A nanobody against a bacterial toxin, edit by edit

A phenylalanine near the target's N terminus stands out in this binding site, an aromatic ring on a strand beside helices that mix charged and hydrophobic side chains. The target is a bacterial cytotoxic translational repressor of a toxin-antitoxin stability system, and the binder is a 119-residue nanobody.

Target sequence: MVFYDEDIKNDIKKGVLPQQIARLFVHAFQALDQTGDLNLFDIKKLKTSSSDEFYRLRKGKYRAIFTMSGRDFYVHAITKRGEVYRKWP

Starting design: QGQLVESGGGLVQPGGSLRLSCADAGSIDRYDTMAWYRQAPGKERELVARIELLSVTNYADFVKGRFTISRDNAKSTLYLQMNSLKPEDTAMYYCARLTFRGGIPSTYWGQGTRVTVSA

Predicted structure:
Amino acid sequence: MVFYDEDIKNDIKKGVLPQQIARLFVHAFQALDQTGDLNLFDIKKLKTSSSDEFYRLRKGKYRAIFTMSGRDFYVHAITKRGEVYRKWP
Amino acid sequence: QGQLVESGGGLVQPGGSLRLSCADAGSIDRYDTMAWYRQAPGKERELVARIELLSVTNYADFVKGRFTISRDNAKSTLYLQMNSLKPEDTAMYYCARLTFRGGIPSTYWGQGTRVTVSA
């Protein structure tokens, strides 16, 4: 199952996150949820001080920051690379 | 508490159709993740269909094109159109809203509506 942070919804509503970009990530996580195959996409583990394992899925100028637990995907942010680094490594 | 109220369940013959509705006392918008789940007696609750951000849809394999999830934002209503119904579709059907805020996932369930498919 895939969960999207409420901030992602707000960014789409405000036009900060273009709808076409958001759709690409929604389809990517749908494929990950169906297959469980992380090699389908440009995914890397992030270095964090947290005990949680954060990952980044990249598409062009944008990245999705997510965690996994069991069969579930938790998408914390979808942002341009380098612009929203203040919250995510 | 956001109240989800399902309706449209009933008794139908195999090959028949039903349309389930889920009204939200709050507001359903195009960005909310909403889903239909079902539970047959003695079985685990299972996903039937999900509608996600930007109305991207996902269906369980057993649906095989027979069901269609949709929503009407003006009426704050989620739908499940069920066609070509089979006896194995007999279950309690639940509407759900899935949220993720501040690192905390939540699922809000309706009370369910019963679907019985019987010859």

All structures and effects on binding here come from prediction, not from laboratory measurement. Numbering runs sequentially along each chain, without an antibody scheme.

At the start, the binder's CDR3 loop lies against that ring, target Phe3, and its neighbours. CDR1 faces target Lys9, Ile12 and Lys13, while CDR2 follows the target helix from Gln19 to Gln30. Each mutant is made from, and compared with, the best binder so far, called the working design.

With Glu52 to Leu, the predicted interface is far less stable. This CDR2 glutamate only grazes target Val2, Tyr4 and Val26, and leucine grazes Val2 alone. Such light contacts do not explain so large a loss.

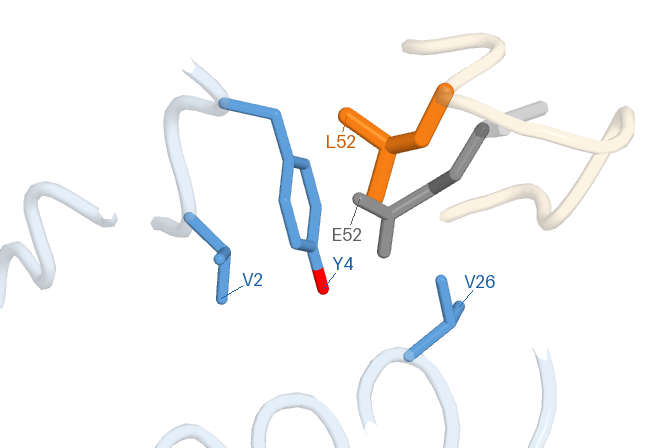
Glu52 to Leu, with the old side chain gray, the new one orange, and target Val2, Tyr4 and Val26 blue. Here and below, any dashes link polar atoms that lie close in one sampled model; the text goes by what most predictions agree on, which may be fewer bonds.

For Asp29 to Asn, Thr57 to Gly and Phe100 to Tyr, the computed verdict is an impaired binder. Neutral Asn29 gives up a salt bridge to target Lys13, and Tyr100 in CDR3 loses packing against target Val75 and His76. Gly57 keeps the backbone hydrogen bond to target Gln30. Two other salt bridges also vanish, so blame is hard to assign.

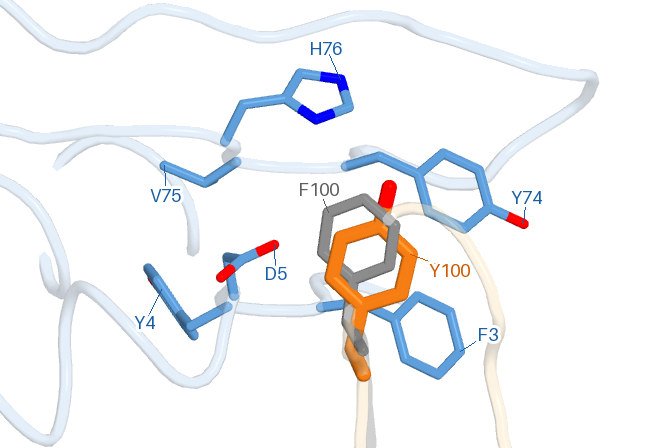
Phe100 to Tyr beside target Phe3, Tyr4, Asp5, Tyr74, Val75 and His76.

In the mutant with Asp32 to Trp, Glu52 to Ala and Arg101 to Glu, the modelled interaction is greatly weakened. Salt bridges from binder Asp32 to target Lys9 and from binder Arg101 to target Glu6 disappear, and neither Trp32 nor Ala52 holds a lasting contact. Glu101 puts an acid against target Glu6, which probably adds repulsion.

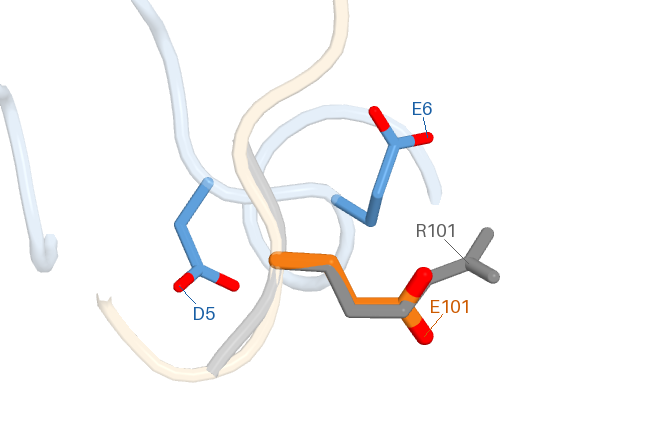
Arg101 to Glu beside target Asp5 and Glu6.

For Leu54 to Glu with Val56 to Lys, predicted binding is down. Leu54 lies against target Gln19, Ala22 and Arg23, whereas glutamate meets only Arg23, forming a salt bridge. Lys56 keeps target Val26 and exchanges His27 for Gln30. The new charge pair seems poor compensation for lost hydrophobic packing on this helix.

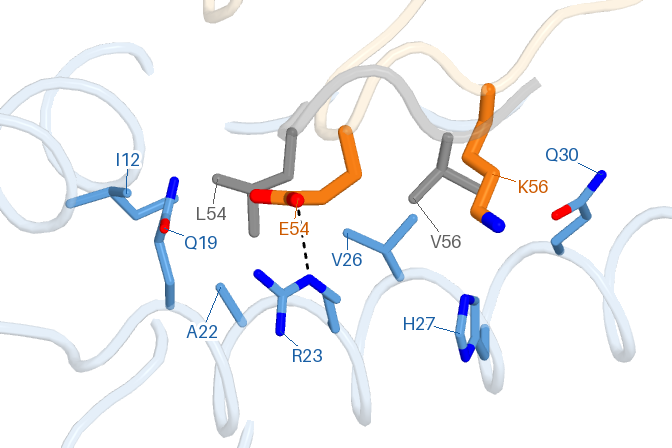
Leu54 to Glu and Val56 to Lys beside target Gln19, Ala22, Arg23, Val26, His27 and Gln30.

The binder carrying Tyr31 to Gln, Leu53 to Thr and Leu54 to Glu is expected to fall far short of the working design. It cannot be placed reliably on the target, so its contacts are unknown. Leu53 had covered target Tyr4, Ile12 and Val26, and making both leucines polar may remove a hydrophobic anchor.

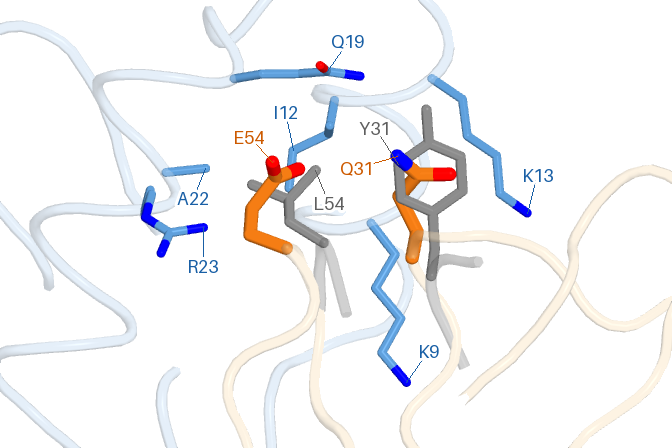
Tyr31 to Gln and Leu54 to Glu, with target Lys9, Ile12, Lys13, Gln19, Ala22 and Arg23.

With Thr33 to Asp in place, the nanobody is predicted to bind better, and this becomes the working design. The new CDR1 aspartate only brushes target Phe3 and, like threonine, Lys9. Elsewhere, binder Arg50 gains a hydrogen bond to the backbone of target Val2, while binder Asp32 leaves both its salt bridge with target Lys9 and its unfavourable approach to target Glu6. The benefit may therefore be indirect.

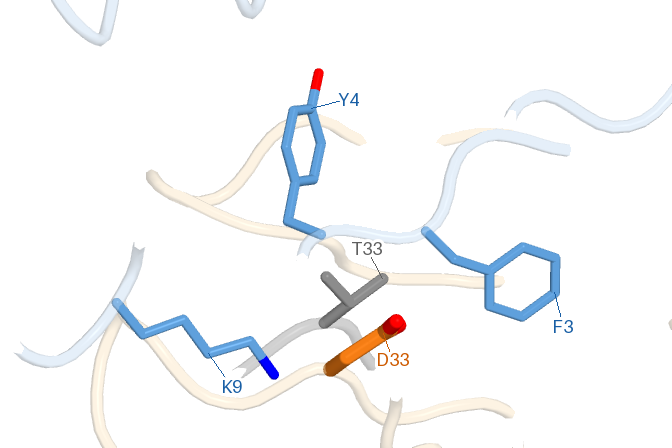
Thr33 to Asp beside target Phe3, Tyr4 and Lys9.

After Arg30 to Ser and Asp33 to Lys, the modelled interface is much less stable. Ser30 loses arginine's hydrogen bond to target Gln19. Lys33 reaches target Met1 and bonds to the Val2 backbone, while binder Arg50 gives up that bond and pairs with the target's own Asp33. Positive charge near target Lys9 may also be costly.

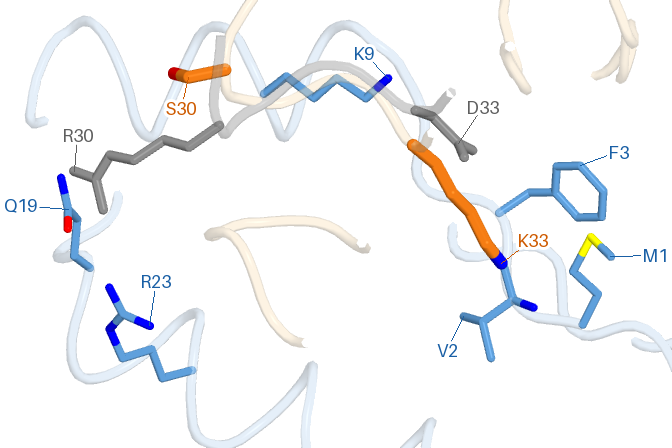
Asp33 to Lys and Arg30 to Ser, with target Met1, Val2, Phe3, Lys9, Gln19 and Arg23.

For Asp29 to Glu, the predicted verdict is an equivalent binder. Either acid forms the salt bridge to target Lys13, suggesting that side-chain length matters little here. The working design keeps Asp29.

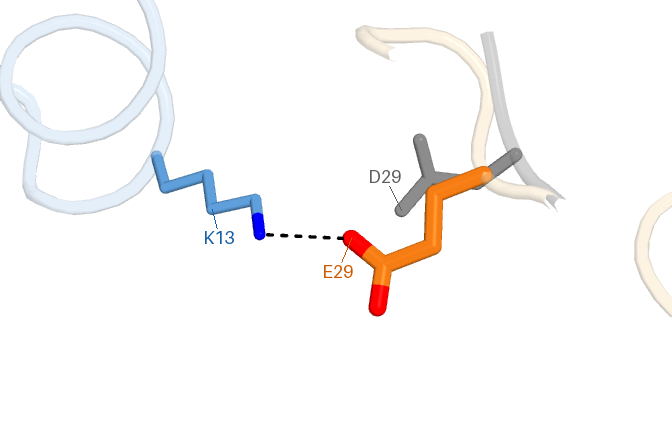
Asp29 to Glu beside target Lys13.

With Tyr31 to Gln and Leu98 to Phe, the computed interaction is strengthened, and both edits carry forward. Gln31 keeps target Lys13 and trades Ile12 for Lys9, while binder Leu54 picks up Ile12. In CDR3, Phe98 covers target Met1 as well as Phe3. A larger ring plausibly suits this hydrophobic pair, though neither edit is tested alone.

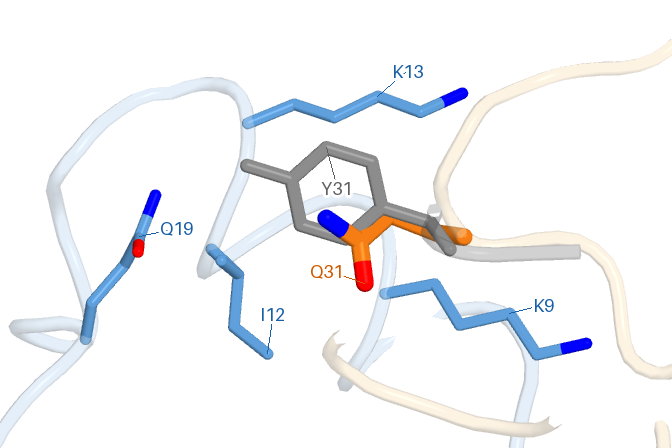
Tyr31 to Gln beside target Lys9, Ile12, Lys13 and Gln19.

For Gln31 to Phe, Arg50 to Leu and Thr99 to Lys, expected binding is down. Phe31 adds packing on target Ile12 and a backbone hydrogen bond to Lys9, and binder Lys99 forms a salt bridge with target Glu6. However, the Leu50 side chain cannot hydrogen bond to target Val2, and binder Leu54 loses target Ile12. These losses may outweigh the gains.

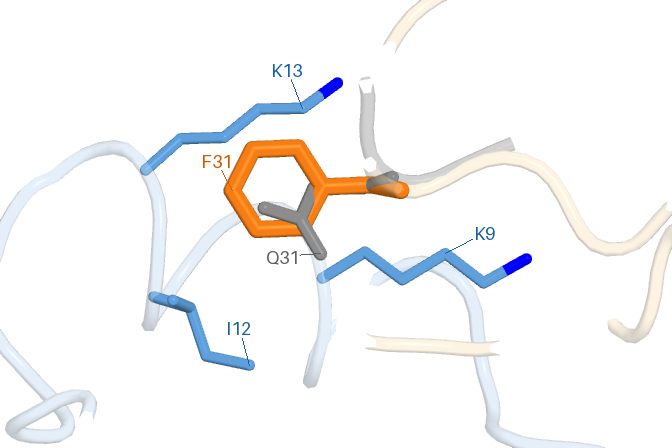
Gln31 to Phe beside target Lys9, Ile12 and Lys13.

The mutant carrying Arg30 to His, Phe98 to Ile and Phe100 to Asn is predicted to underperform the working design. All three new residues add hydrogen bonds, but Ile98 loses target Met1, and Asn100 loses target Tyr74 and His76. Polar groups must shed water to bond, so they may repay less than the packing they replace.

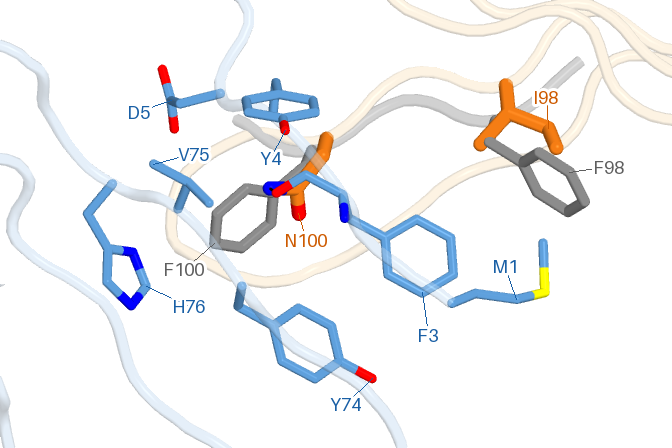
Phe100 to Asn and Phe98 to Ile beside target Met1, Phe3, Tyr4, Asp5, Tyr74 and His76.

With Arg30 to Glu, Gln31 to Tyr and Phe100 to Leu, the nanobody is expected to bind about the same, and the working design stays. Glu30 has no stable target contact, and Tyr31 takes target Ile12 back from binder Leu54. Leu100 loses target His76 but retains Phe3, Tyr4, Asp5, Tyr74 and the backbone hydrogen bond with Glu6. An aromatic ring seems dispensable at this position.

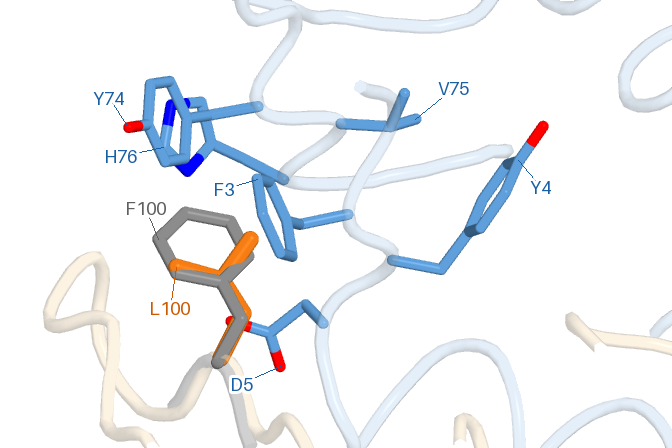
Phe100 to Leu beside target Phe3, Tyr4, Asp5, Tyr74, Val75 and His76.

After Gln31 to Glu, Leu54 to Trp and Val56 to Leu, the predicted interface is less stable. Glu31 swaps packing on target Lys9 for a backbone hydrogen bond. Trp54 extends to target Val26, but Leu56 now only skims that residue, and binder Leu53 loses target Ile12 and Val26. The bulky tryptophan may be crowding out its neighbours.

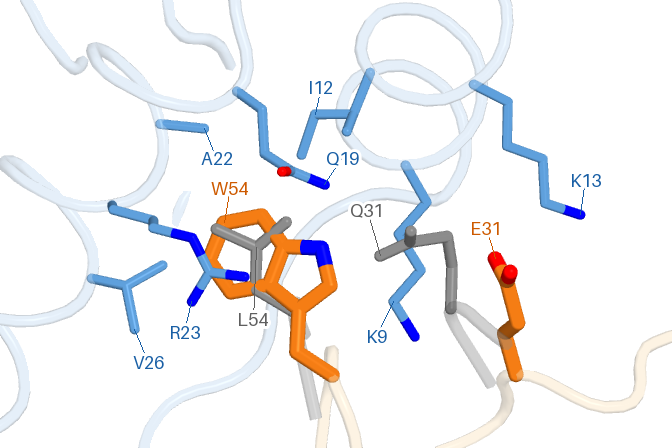
Leu54 to Trp and Gln31 to Glu beside target Lys9, Ile12, Lys13, Gln19, Ala22, Arg23 and Val26.

For Val56 to Lys, Thr57 to Phe and Phe100 to Pro, the computed verdict is a severely impaired binder. No dependable bound arrangement emerges, so contacts cannot explain it. Proline lacks an amide hydrogen and restricts the loop, which could break the backbone pairing with target Glu6, but the CDR2 edits may contribute too.

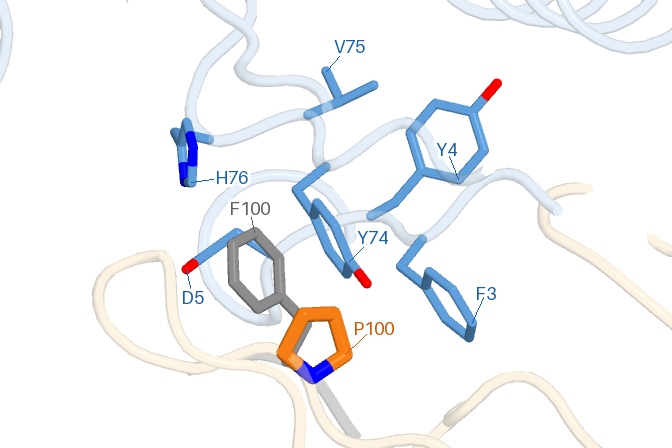
Phe100 to Pro, with target Phe3, Tyr4, Asp5, Tyr74, Val75 and His76.

With Thr99 to Val, Phe100 to Leu and Pro105 to Lys, the modelled interaction is strengthened, and all three join the working design. Val99 rests against target Glu6, which threonine hardly reached. Leu100 again gives up only target His76, and Lys105 adds target Phe3 to proline's contact with Tyr74. Lysine's long hydrocarbon stem can lie against aromatic rings, so better packing across CDR3 is a plausible shared cause.

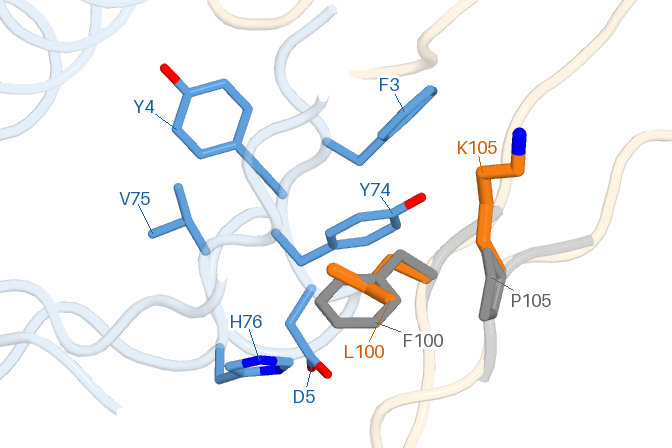
Phe100 to Leu and Pro105 to Lys beside target Phe3, Tyr4, Asp5, Tyr74, Val75 and His76.

For Gln31 to Phe, Asp33 to Asn and Lys105 to Pro, predicted binding is down. Phe31 adds target Ile12, and Pro105 touches the same two rings as lysine. Asn33 bonds to the backbone of target Val2, while binder Arg50 leaves it for target Asp33. This echoes the Lys33 mutant and suggests that binder Asp33 helps position Arg50.

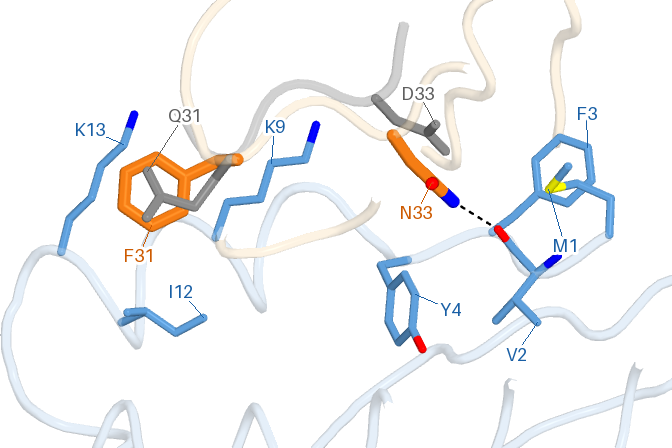
Gln31 to Phe and Asp33 to Asn beside target Met1, Val2, Phe3, Tyr4, Lys9, Ile12 and Lys13.

The binder carrying Phe98 to Ala, Val99 to Thr and Lys105 to Pro is expected to trail the working design by a wide margin. Ala98 keeps target Phe3 but loses Met1, Thr99 loosens from target Glu6, and Pro105 keeps lysine's partners. The CDR2 leucines also lose some packing. Removing the ring probably leaves a gap, although the other edits may share the cost.

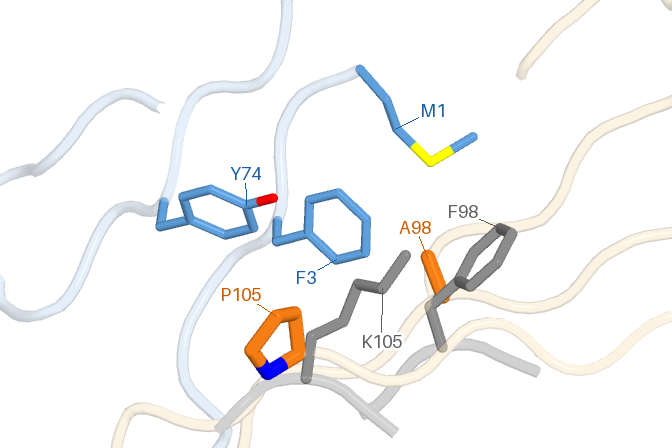
Phe98 to Ala and Lys105 to Pro beside target Met1, Phe3 and Tyr74.

With Asp33 to Asn and Gly103 to Ala in place, the nanobody is predicted to bind worse. Asn33 again bonds to target Val2, Ala103 loses glycine's faint contacts with target Asp5 and His76, and binder Asp32 moves near the like charge of target Glu6. Binder Arg50 keeps its bond this time, so its displacement cannot account for every setback involving position 33.

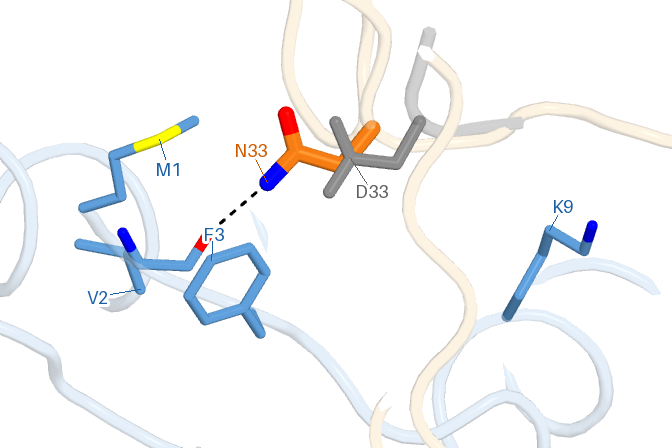
Asp33 to Asn beside target Met1, Val2, Phe3 and Lys9.

The best design overall carries Tyr31 to Gln, Thr33 to Asp, Leu98 to Phe, Thr99 to Val, Phe100 to Leu and Pro105 to Lys. It is predicted to bind far better than the start, with a confidently modelled interface.

Final design: QGQLVESGGGLVQPGGSLRLSCADAGSIDRQDDMAWYRQAPGKERELVARIELLSVTNYADFVKGRFTISRDNAKSTLYLQMNSLKPEDTAMYYCARFVLRGGIKSTYWGQGTRVTVSA

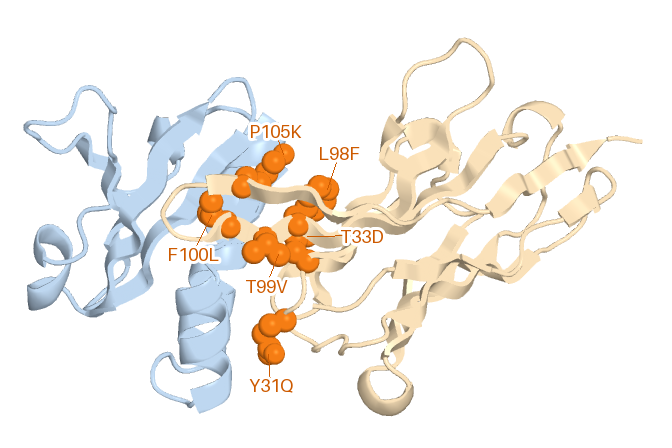
The final complex, with the target pale blue, the binder pale orange and side chains that differ from the start as orange spheres.

Against this target, the predictions favour a CDR3 that covers target Phe3 and its neighbours with nonpolar surface. That means a large ring at binder position 98, valine at 99, and leucine or phenylalanine at 100 with its backbone paired to target Glu6, accompanied by lysine at 105. In CDR2, they favour the moderately sized hydrophobes Leu53, Leu54 and Val56 against the target helices, Arg50 reaching the backbone of target Val2, and Glu52 retained despite its sparse contacts. In CDR1, they favour aspartate at 33 and either acid at 29 facing target Lys13, while 31 appears to accept glutamine or tyrosine.

The predictions disfavour leucine at binder position 52. Less certainly, because these edits come in groups, they also disfavour polar or oversized replacements for the CDR2 hydrophobes, asparagine or lysine at 33, a smaller side chain at 98, tyrosine, asparagine or proline at 100, and an acid at 101 beside target Glu6.